Interviewer: The target is an Spx/MgsR family RNA polymerase-binding regulatory protein from Alphaproteobacteria.

Target sequence: MLKMFGLKKCSTCQKAMGYLDEKRKAYHFSDVKEDELSKDQVAKWSKALGGWEKMINRAGYTWRGLPKAETENLTEAKAVTLALKNPSLIRRPLIEHKDGSVTVGFSEKVRGFIG

Starting binder: SNLSLEERLEALKEEYREELGDLFEEAIRAYKAMEPDRQDDMEDFVDEIEEAAKNGDKKAVEKLVKEFIEVAKELQ

The two are predicted to dock like this:
């Protein structure tokens, strides 16, 4: 079963859910601010994506509002901790695919991956 | 929303055409130059610009659009 993570009010997440509904693909949606994320889960996502830089949204106001000390010289462990404190930093929608792979966003490439 | 992020930026440009039109044109250009995989990351920024516009806070709109441009160029 496909698992999608994001924010209920995020328009990209709503577009992704609408696409899956139209394609009749089964999925479960979790809101990262309402549902508790585990450290192990976030660490697994980061690894699957190829590093924290692929998981963390550095374009958003949450990242830009953080103290420089918190965002400079990130390691994987520090980035996972930061994402747990600030779930909106996780790029969305984050999708755990049936084959265990992970994607972020809902570009044409992600839609093609889903089929 | 039914509008793409680019369409939402175009609508904001029309709303602010006389005062911030050139700035929004730069923002749209920078956004379109981003990789498709990164463009969705800008949604929170567009949301915040729209909220500032809804509140009639033109100074906030201008500040946020300048920051939007900086981020879009940095992440190209």
């Amino acid at each position: 079963m496909l698992k999608m993570f994001g924010l209920k009010k995020c328009s990209t997440c709503q577009k992704a859910m609408g696409y899956l509904d139209e394609k009749r693909k089964a999925y479960h949606f979790s809101d990262v601010k309402e549902d508790e994320l585990s450290k192990d889960q976030v660490a697994k996502w980061s690894k699957a994506l190829g590093g924290w830089e692929k998981m963390i949204n550095r374009a958003g106001y949450t990242w830009r509002g953080l103290p420089k000390a918190e965002t400079e010289n990130l390691t994987e462990a520090k980035a996972v901790t930061l994402a747990l404190k600030n779930p909106s930093l996780i790029r969305r929608p984050l999708i755990e695919h049936k084959d265990g792979s992970v994607t972020v966003g809902f570009s044409e490439k992600v839609r093609g991956f889903i089929g | 929303s039914n509008l793409s992020l680019e369409e939402r930026l175009e609508a904001l440009k029309e709303e602010y055409r006389e005062e911030l039109g050139d700035l929004f044109e730069e923002a749209i250009r920078a956004y379109k130059a981003m990789e498709p995989d990164r463009q969705d990351d800008m949604e929170d920024f567009v949301d915040e610009i729209e909220e500032a516009a809804k509140n009639g806070d033109k100074k906030a709109v201008e500040k946020l659009v300048k920051e939007f441009i900086e981020v879009a160029k940095e992440l190209q």

Designer: All structures and binding outcomes here are computed, not measured.

Interviewer: What does A11L do to the binder?

Designer: Predicted binding is essentially unchanged. Neither alanine nor leucine at this helix 1 position keeps steady contact with the target, and the parent sequence stays.

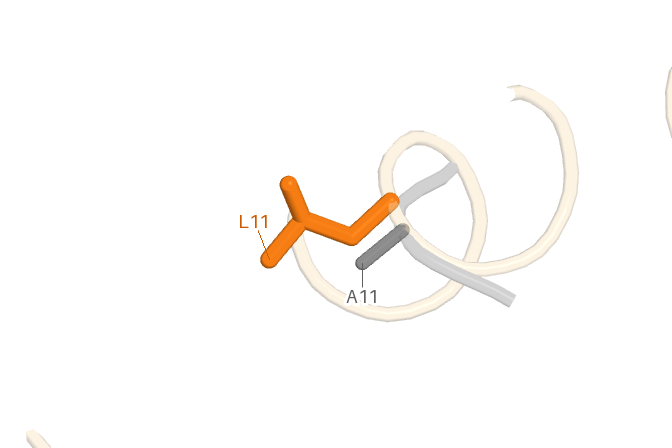
A11L, with no target residue close enough to draw; close-ups show old side chains in gray, new ones in orange and target residues in blue. Each close-up shows one of several predicted models, with close polar atoms joined by dashes; some don't hold up in repeat predictions, and the text doesn't count them.

Interviewer: What about D44V/E67R?

Designer: The predicted effect is strongly negative. Asp44, in helix 2, forms a salt bridge with the target's Arg92, while Glu67, in helix 3, only grazes its Arg64. The variant has no reliable docking position. Losing negative charge near arginines may be responsible, but the substitutions cannot be separated.

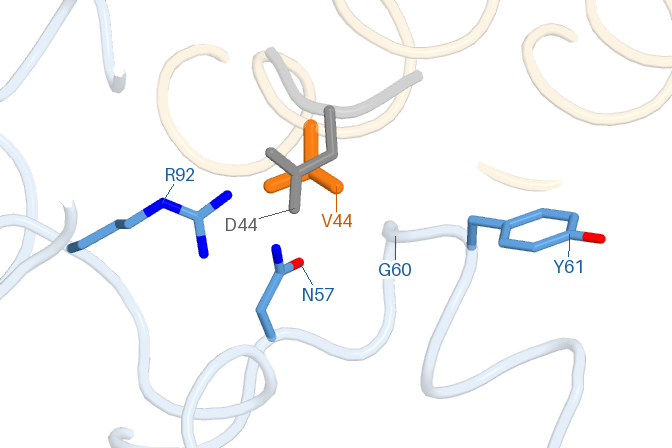
D44V beside target Asn57, Gly60, Tyr61 and Arg92.

Interviewer: And D44K/F45L?

Designer: This pair is predicted to weaken binding greatly, leaving the binder's placement uncertain. Lysine puts a positive charge where aspartate paired with target Arg92, and leucine replaces a ring resting against target Arg64. Repulsion is plausible, though either substitution could contribute.

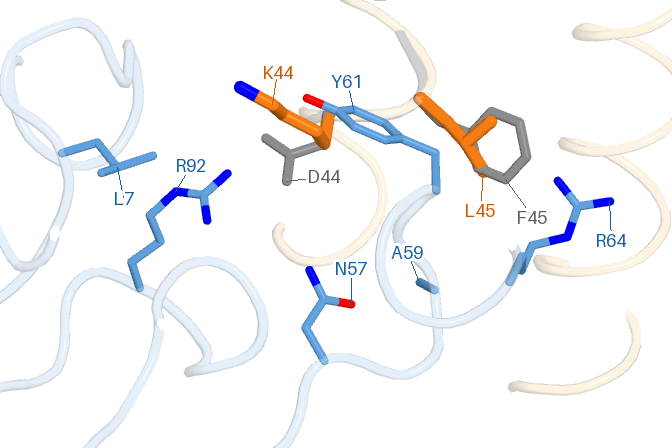
D44K/F45L laid onto the parent's pose, near target Asn57, Ala59, Tyr61, Arg64 and Arg92.

Interviewer: How does M42F/E51K fare?

Designer: It is predicted to strengthen binding and becomes the parent sequence. Phe42 lies against target Ala59, as methionine did, while position 51 makes no lasting contact either way. Nearby, binder Asp44 gains a hydrogen bond to the target's Tyr61 backbone, and binder Glu48 a salt bridge with Arg64. The rigid ring may seat helix 2 better, but the charge reversal could also matter.

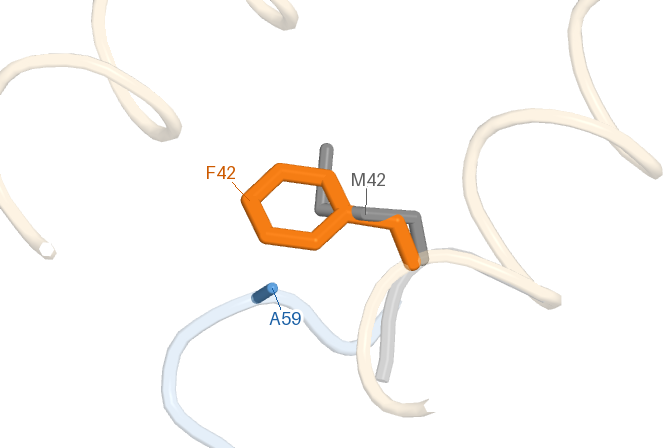
M42F beside target Ala59.

Interviewer: What happens with D41G/E43K?

Designer: The predicted effect is sharply negative. In the parent's helix 2, Asp41 contacts target Asn57 and forms a salt bridge with Arg91, while Glu43 hydrogen-bonds to target Ser11 and Thr12. With both acids gone, no dependable complex emerges, and the blame cannot be divided.

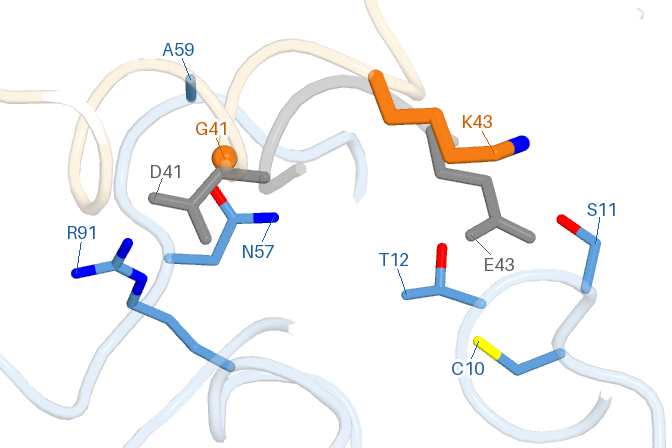
D41G/E43K with target Cys10, Ser11, Thr12, Asn57, Ala59 and Arg91.

Interviewer: And E43D?

Designer: It is predicted to weaken binding. Aspartate still hydrogen-bonds to the backbone of target Ser11 and Thr12, but loses the bond to the Ser11 side chain and the packing against Cys10 and Ser11. The charge is the same, so reach seems to matter.

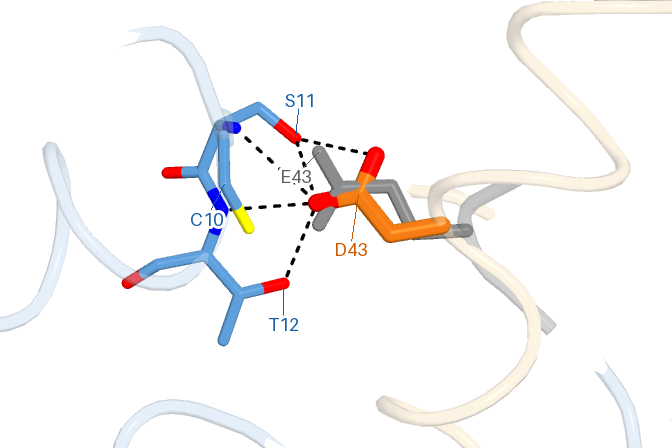
E43D beside target Cys10, Ser11 and Thr12.

Interviewer: What comes of E48M/L75Q?

Designer: The predicted effect is negative. Met48 still leans on target Tyr61 but cannot keep glutamate's salt bridge with Arg64. In helix 3, polar Gln75 retains leucine's contact with target Ala59 but loses Arg58. Binder Asp44 also loses its bridge to Arg92, so several losses may contribute.

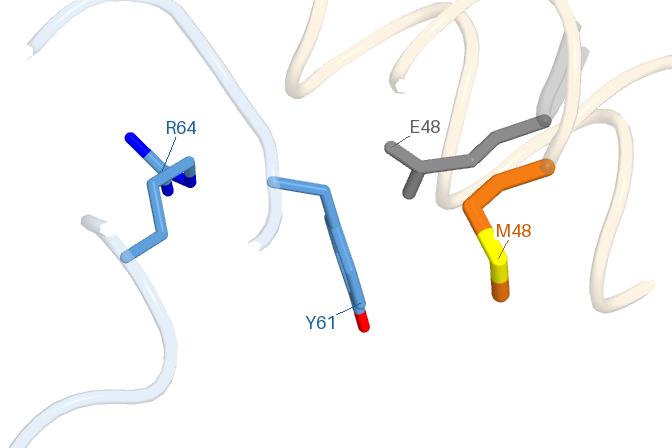
E48M beside target Tyr61 and Arg64.

Interviewer: How about S4E/A11L?

Designer: This variant is predicted to strengthen binding and takes over as the parent sequence. Loop residue Ser4 only brushed target Lys15, whereas glutamate forms a salt bridge with it, although binder Leu3 loses a backbone hydrogen bond there. Leu11 still has no steady target contact and was neutral alone, so Glu4 probably supplies the gain.

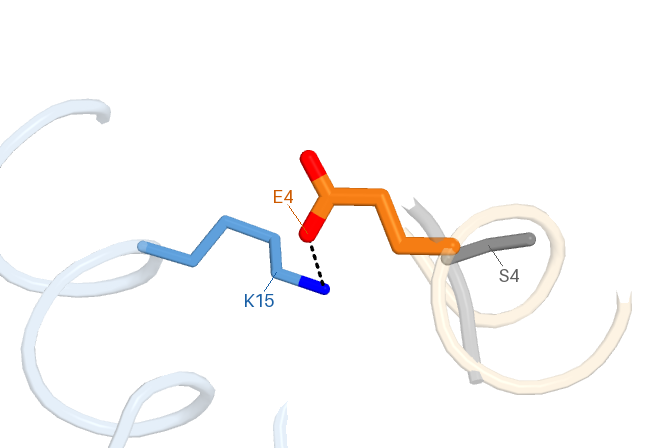
S4E beside target Lys15.

Interviewer: What does E43F do?

Designer: Its predicted effect is strongly negative. The ring cannot replace glutamate's hydrogen bonds to target Ser11 and Thr12, and hardly meets Ser11. Binder Asp40 also loses its contacts with target Thr12, Gly105 and Phe106, suggesting that Glu43 steadies its neighbors.

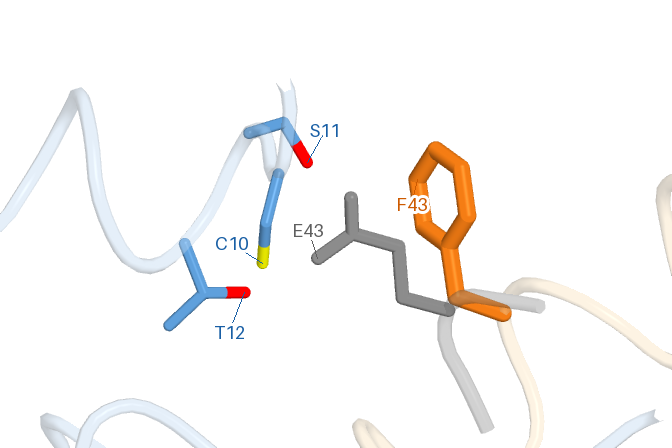
E43F beside target Cys10, Ser11 and Thr12.

Interviewer: And F45L by itself?

Designer: The predicted effect is positive, giving a new parent sequence. Leucine packs against target Arg64, as phenylalanine did, and binder Glu67 now rests against that arginine too. The smaller side chain may leave it more room. This also points to lysine as the trouble in D44K/F45L.

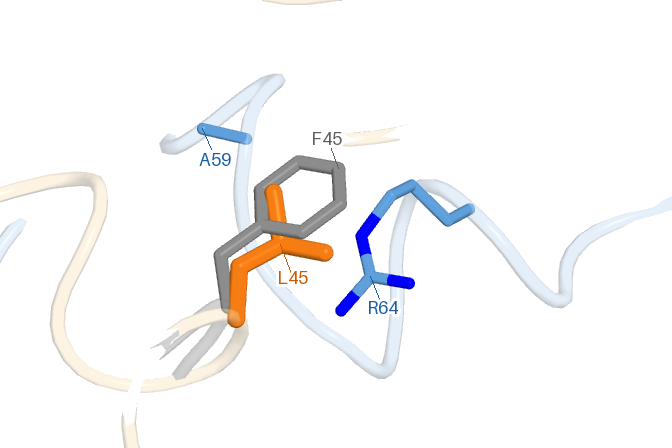
F45L beside target Ala59 and Arg64.

Interviewer: What about L45Y?

Designer: It is predicted to weaken binding greatly. Tyrosine touches more of the target, adding Ala59, Gly60 and Tyr61 to Arg64. However, binder Asp44 and Glu48 lose their salt bridges to Arg92 and Arg64, and a new one from binder Glu70 to Arg64 apparently cannot compensate. The bulky, polar ring may displace useful pairings.

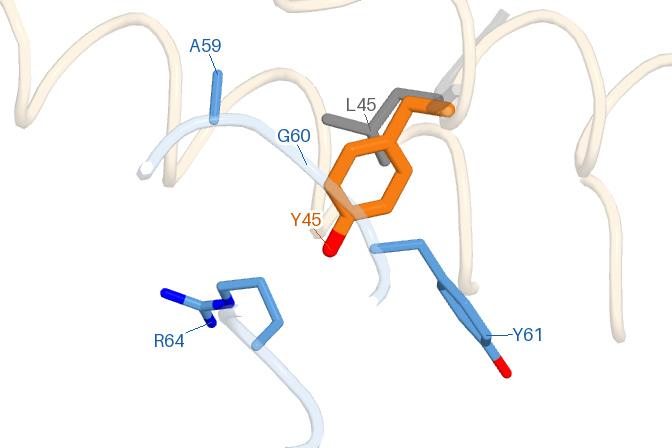
L45Y beside target Ala59, Gly60, Tyr61 and Arg64.

Interviewer: How does R38S/L75M turn out?

Designer: The predicted effect is large and negative. Serine removes a positive charge near target Arg58 and Arg91, which should ease repulsion, but makes little contact itself. Met75 only skims target Ala59, where leucine packed against both Arg58 and Ala59. Binder Asp44 also loses its hydrogen bond to Tyr61. Neither substitution can be singled out.

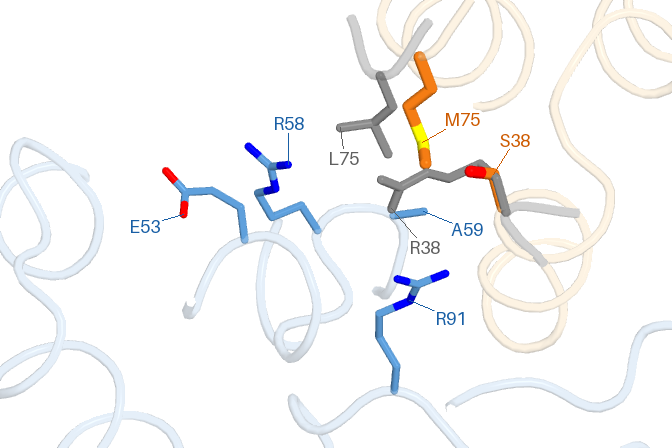
R38S/L75M with target Glu53, Arg58, Ala59 and Arg91.

Interviewer: And D44E?

Designer: It is predicted to weaken binding. Glutamate keeps the salt bridge with target Arg92 and the hydrogen bond to the Tyr61 backbone, but loses aspartate's close fit against Gly60 and Tyr61. Binder Leu75 also leaves Ala59. The longer acid seems to fit less snugly.

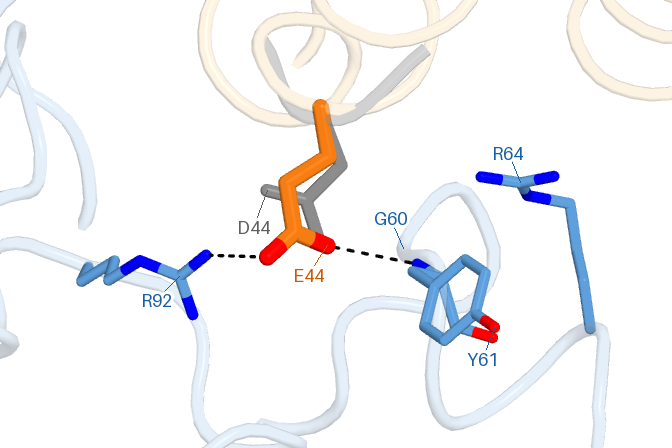
D44E beside target Gly60, Tyr61, Arg64 and Arg92.

Interviewer: What happens with D44N/L75V?

Designer: Here the predicted effect is strongly negative. Asparagine preserves the contacts with target Gly60 and Tyr61 but, being neutral, loses the Arg92 salt bridge. The shorter Val75 keeps target Arg58 and loses Ala59. Binder Asp37 also takes Asp40's place at target Gly105 and Phe106, suggesting a shift that either substitution could cause.

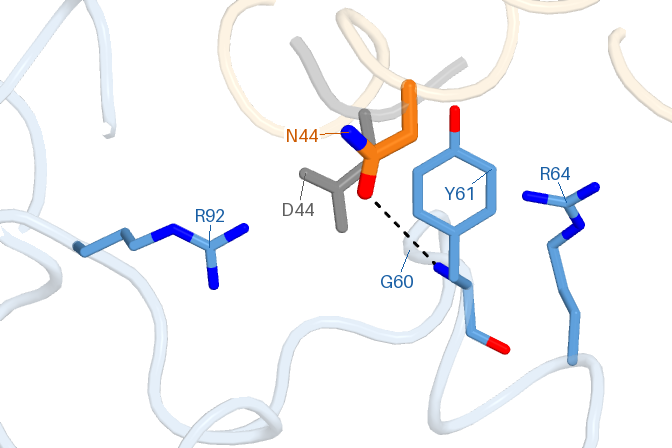
D44N beside target Gly60, Tyr61, Arg64 and Arg92.

Interviewer: How about D41S/E67W?

Designer: They are predicted to weaken binding severely, with no trustworthy arrangement of the complex. The parent's Asp41 and Glu67 form salt bridges with target Arg91 and Arg64, respectively. Neither serine nor tryptophan can do that, though their separate costs are unknown.

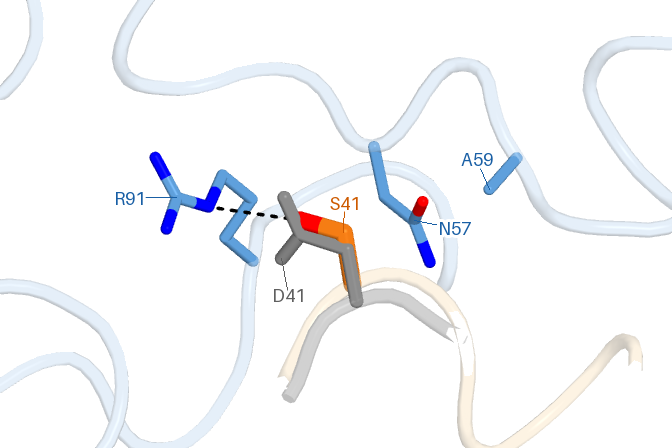
D41S beside target Asn57, Ala59 and Arg91.

Interviewer: What does E43Q do?

Designer: The predicted effect is negative. Glutamine has glutamate's length, yet loses the hydrogen bonds to target Ser11 and Thr12 and only grazes Ser11. Those residues begin a helix, where exposed backbone NH groups generally welcome a carboxylate. Together with E43D, this suggests that both charge and reach count.

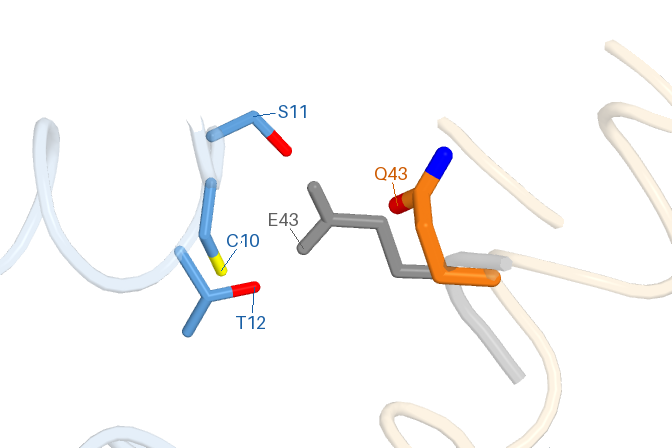
E43Q beside target Cys10, Ser11 and Thr12.

Interviewer: And D44I?

Designer: It is predicted to weaken binding greatly, and the binder finds no convincing placement. Branched, nonpolar isoleucine can supply neither aspartate's salt bridge with target Arg92 nor its hydrogen bond to the Tyr61 backbone. As a lone substitution, it ties the loss to position 44.

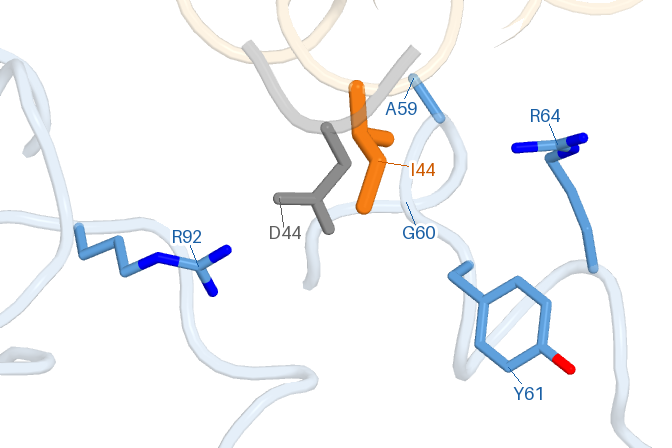
D44I beside target Ala59, Gly60, Tyr61, Arg64 and Arg92.

Interviewer: Which design is best overall?

Designer: The one carrying S4E/A11L/M42F/F45L/E51K. It is predicted to bind far more strongly than the starting binder, with a confidently modelled interface.

Final binder: SNLELEERLELLKEEYREELGDLFEEAIRAYKAMEPDRQDDFEDLVDEIEKAAKNGDKKAVEKLVKEFIEVAKELQ

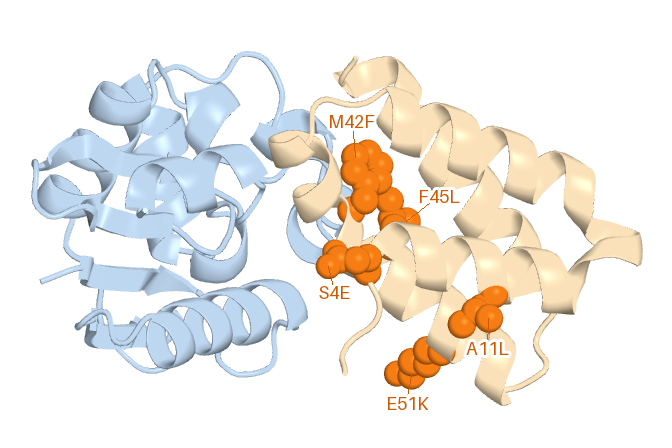
The final complex, with the target pale blue, the binder pale orange and side chains that differ from the start as orange spheres.

Interviewer: What does this target want from a binder?

Designer: The predictions favor an acidic helix 2 with precisely sized side chains. The clearest preferences are glutamate at binder position 43, reaching target Ser11 and Thr12, and aspartate at 44, fitting against target Gly60 and Tyr61 while pairing with Arg92. Binder Asp37 and Asp40 add hydrogen bonds at target Ser107 and Phe106. Further acids pair with the target's positive charges: Asp41 with Arg91, Glu48 and Glu67 with Arg64, and Glu4 with Lys15, although these were only changed alongside other residues.

Among nonpolar contacts, the predictions favor leucine at binder position 45, against target Arg64. With less certainty, they support Phe42 and Leu75 around target Ala59. They disfavor neutralizing or reversing the central acids, swapping aspartate and glutamate at 43 or 44, and placing an aromatic ring at 43 or 45, especially when added contact at 45 comes at the cost of salt bridges.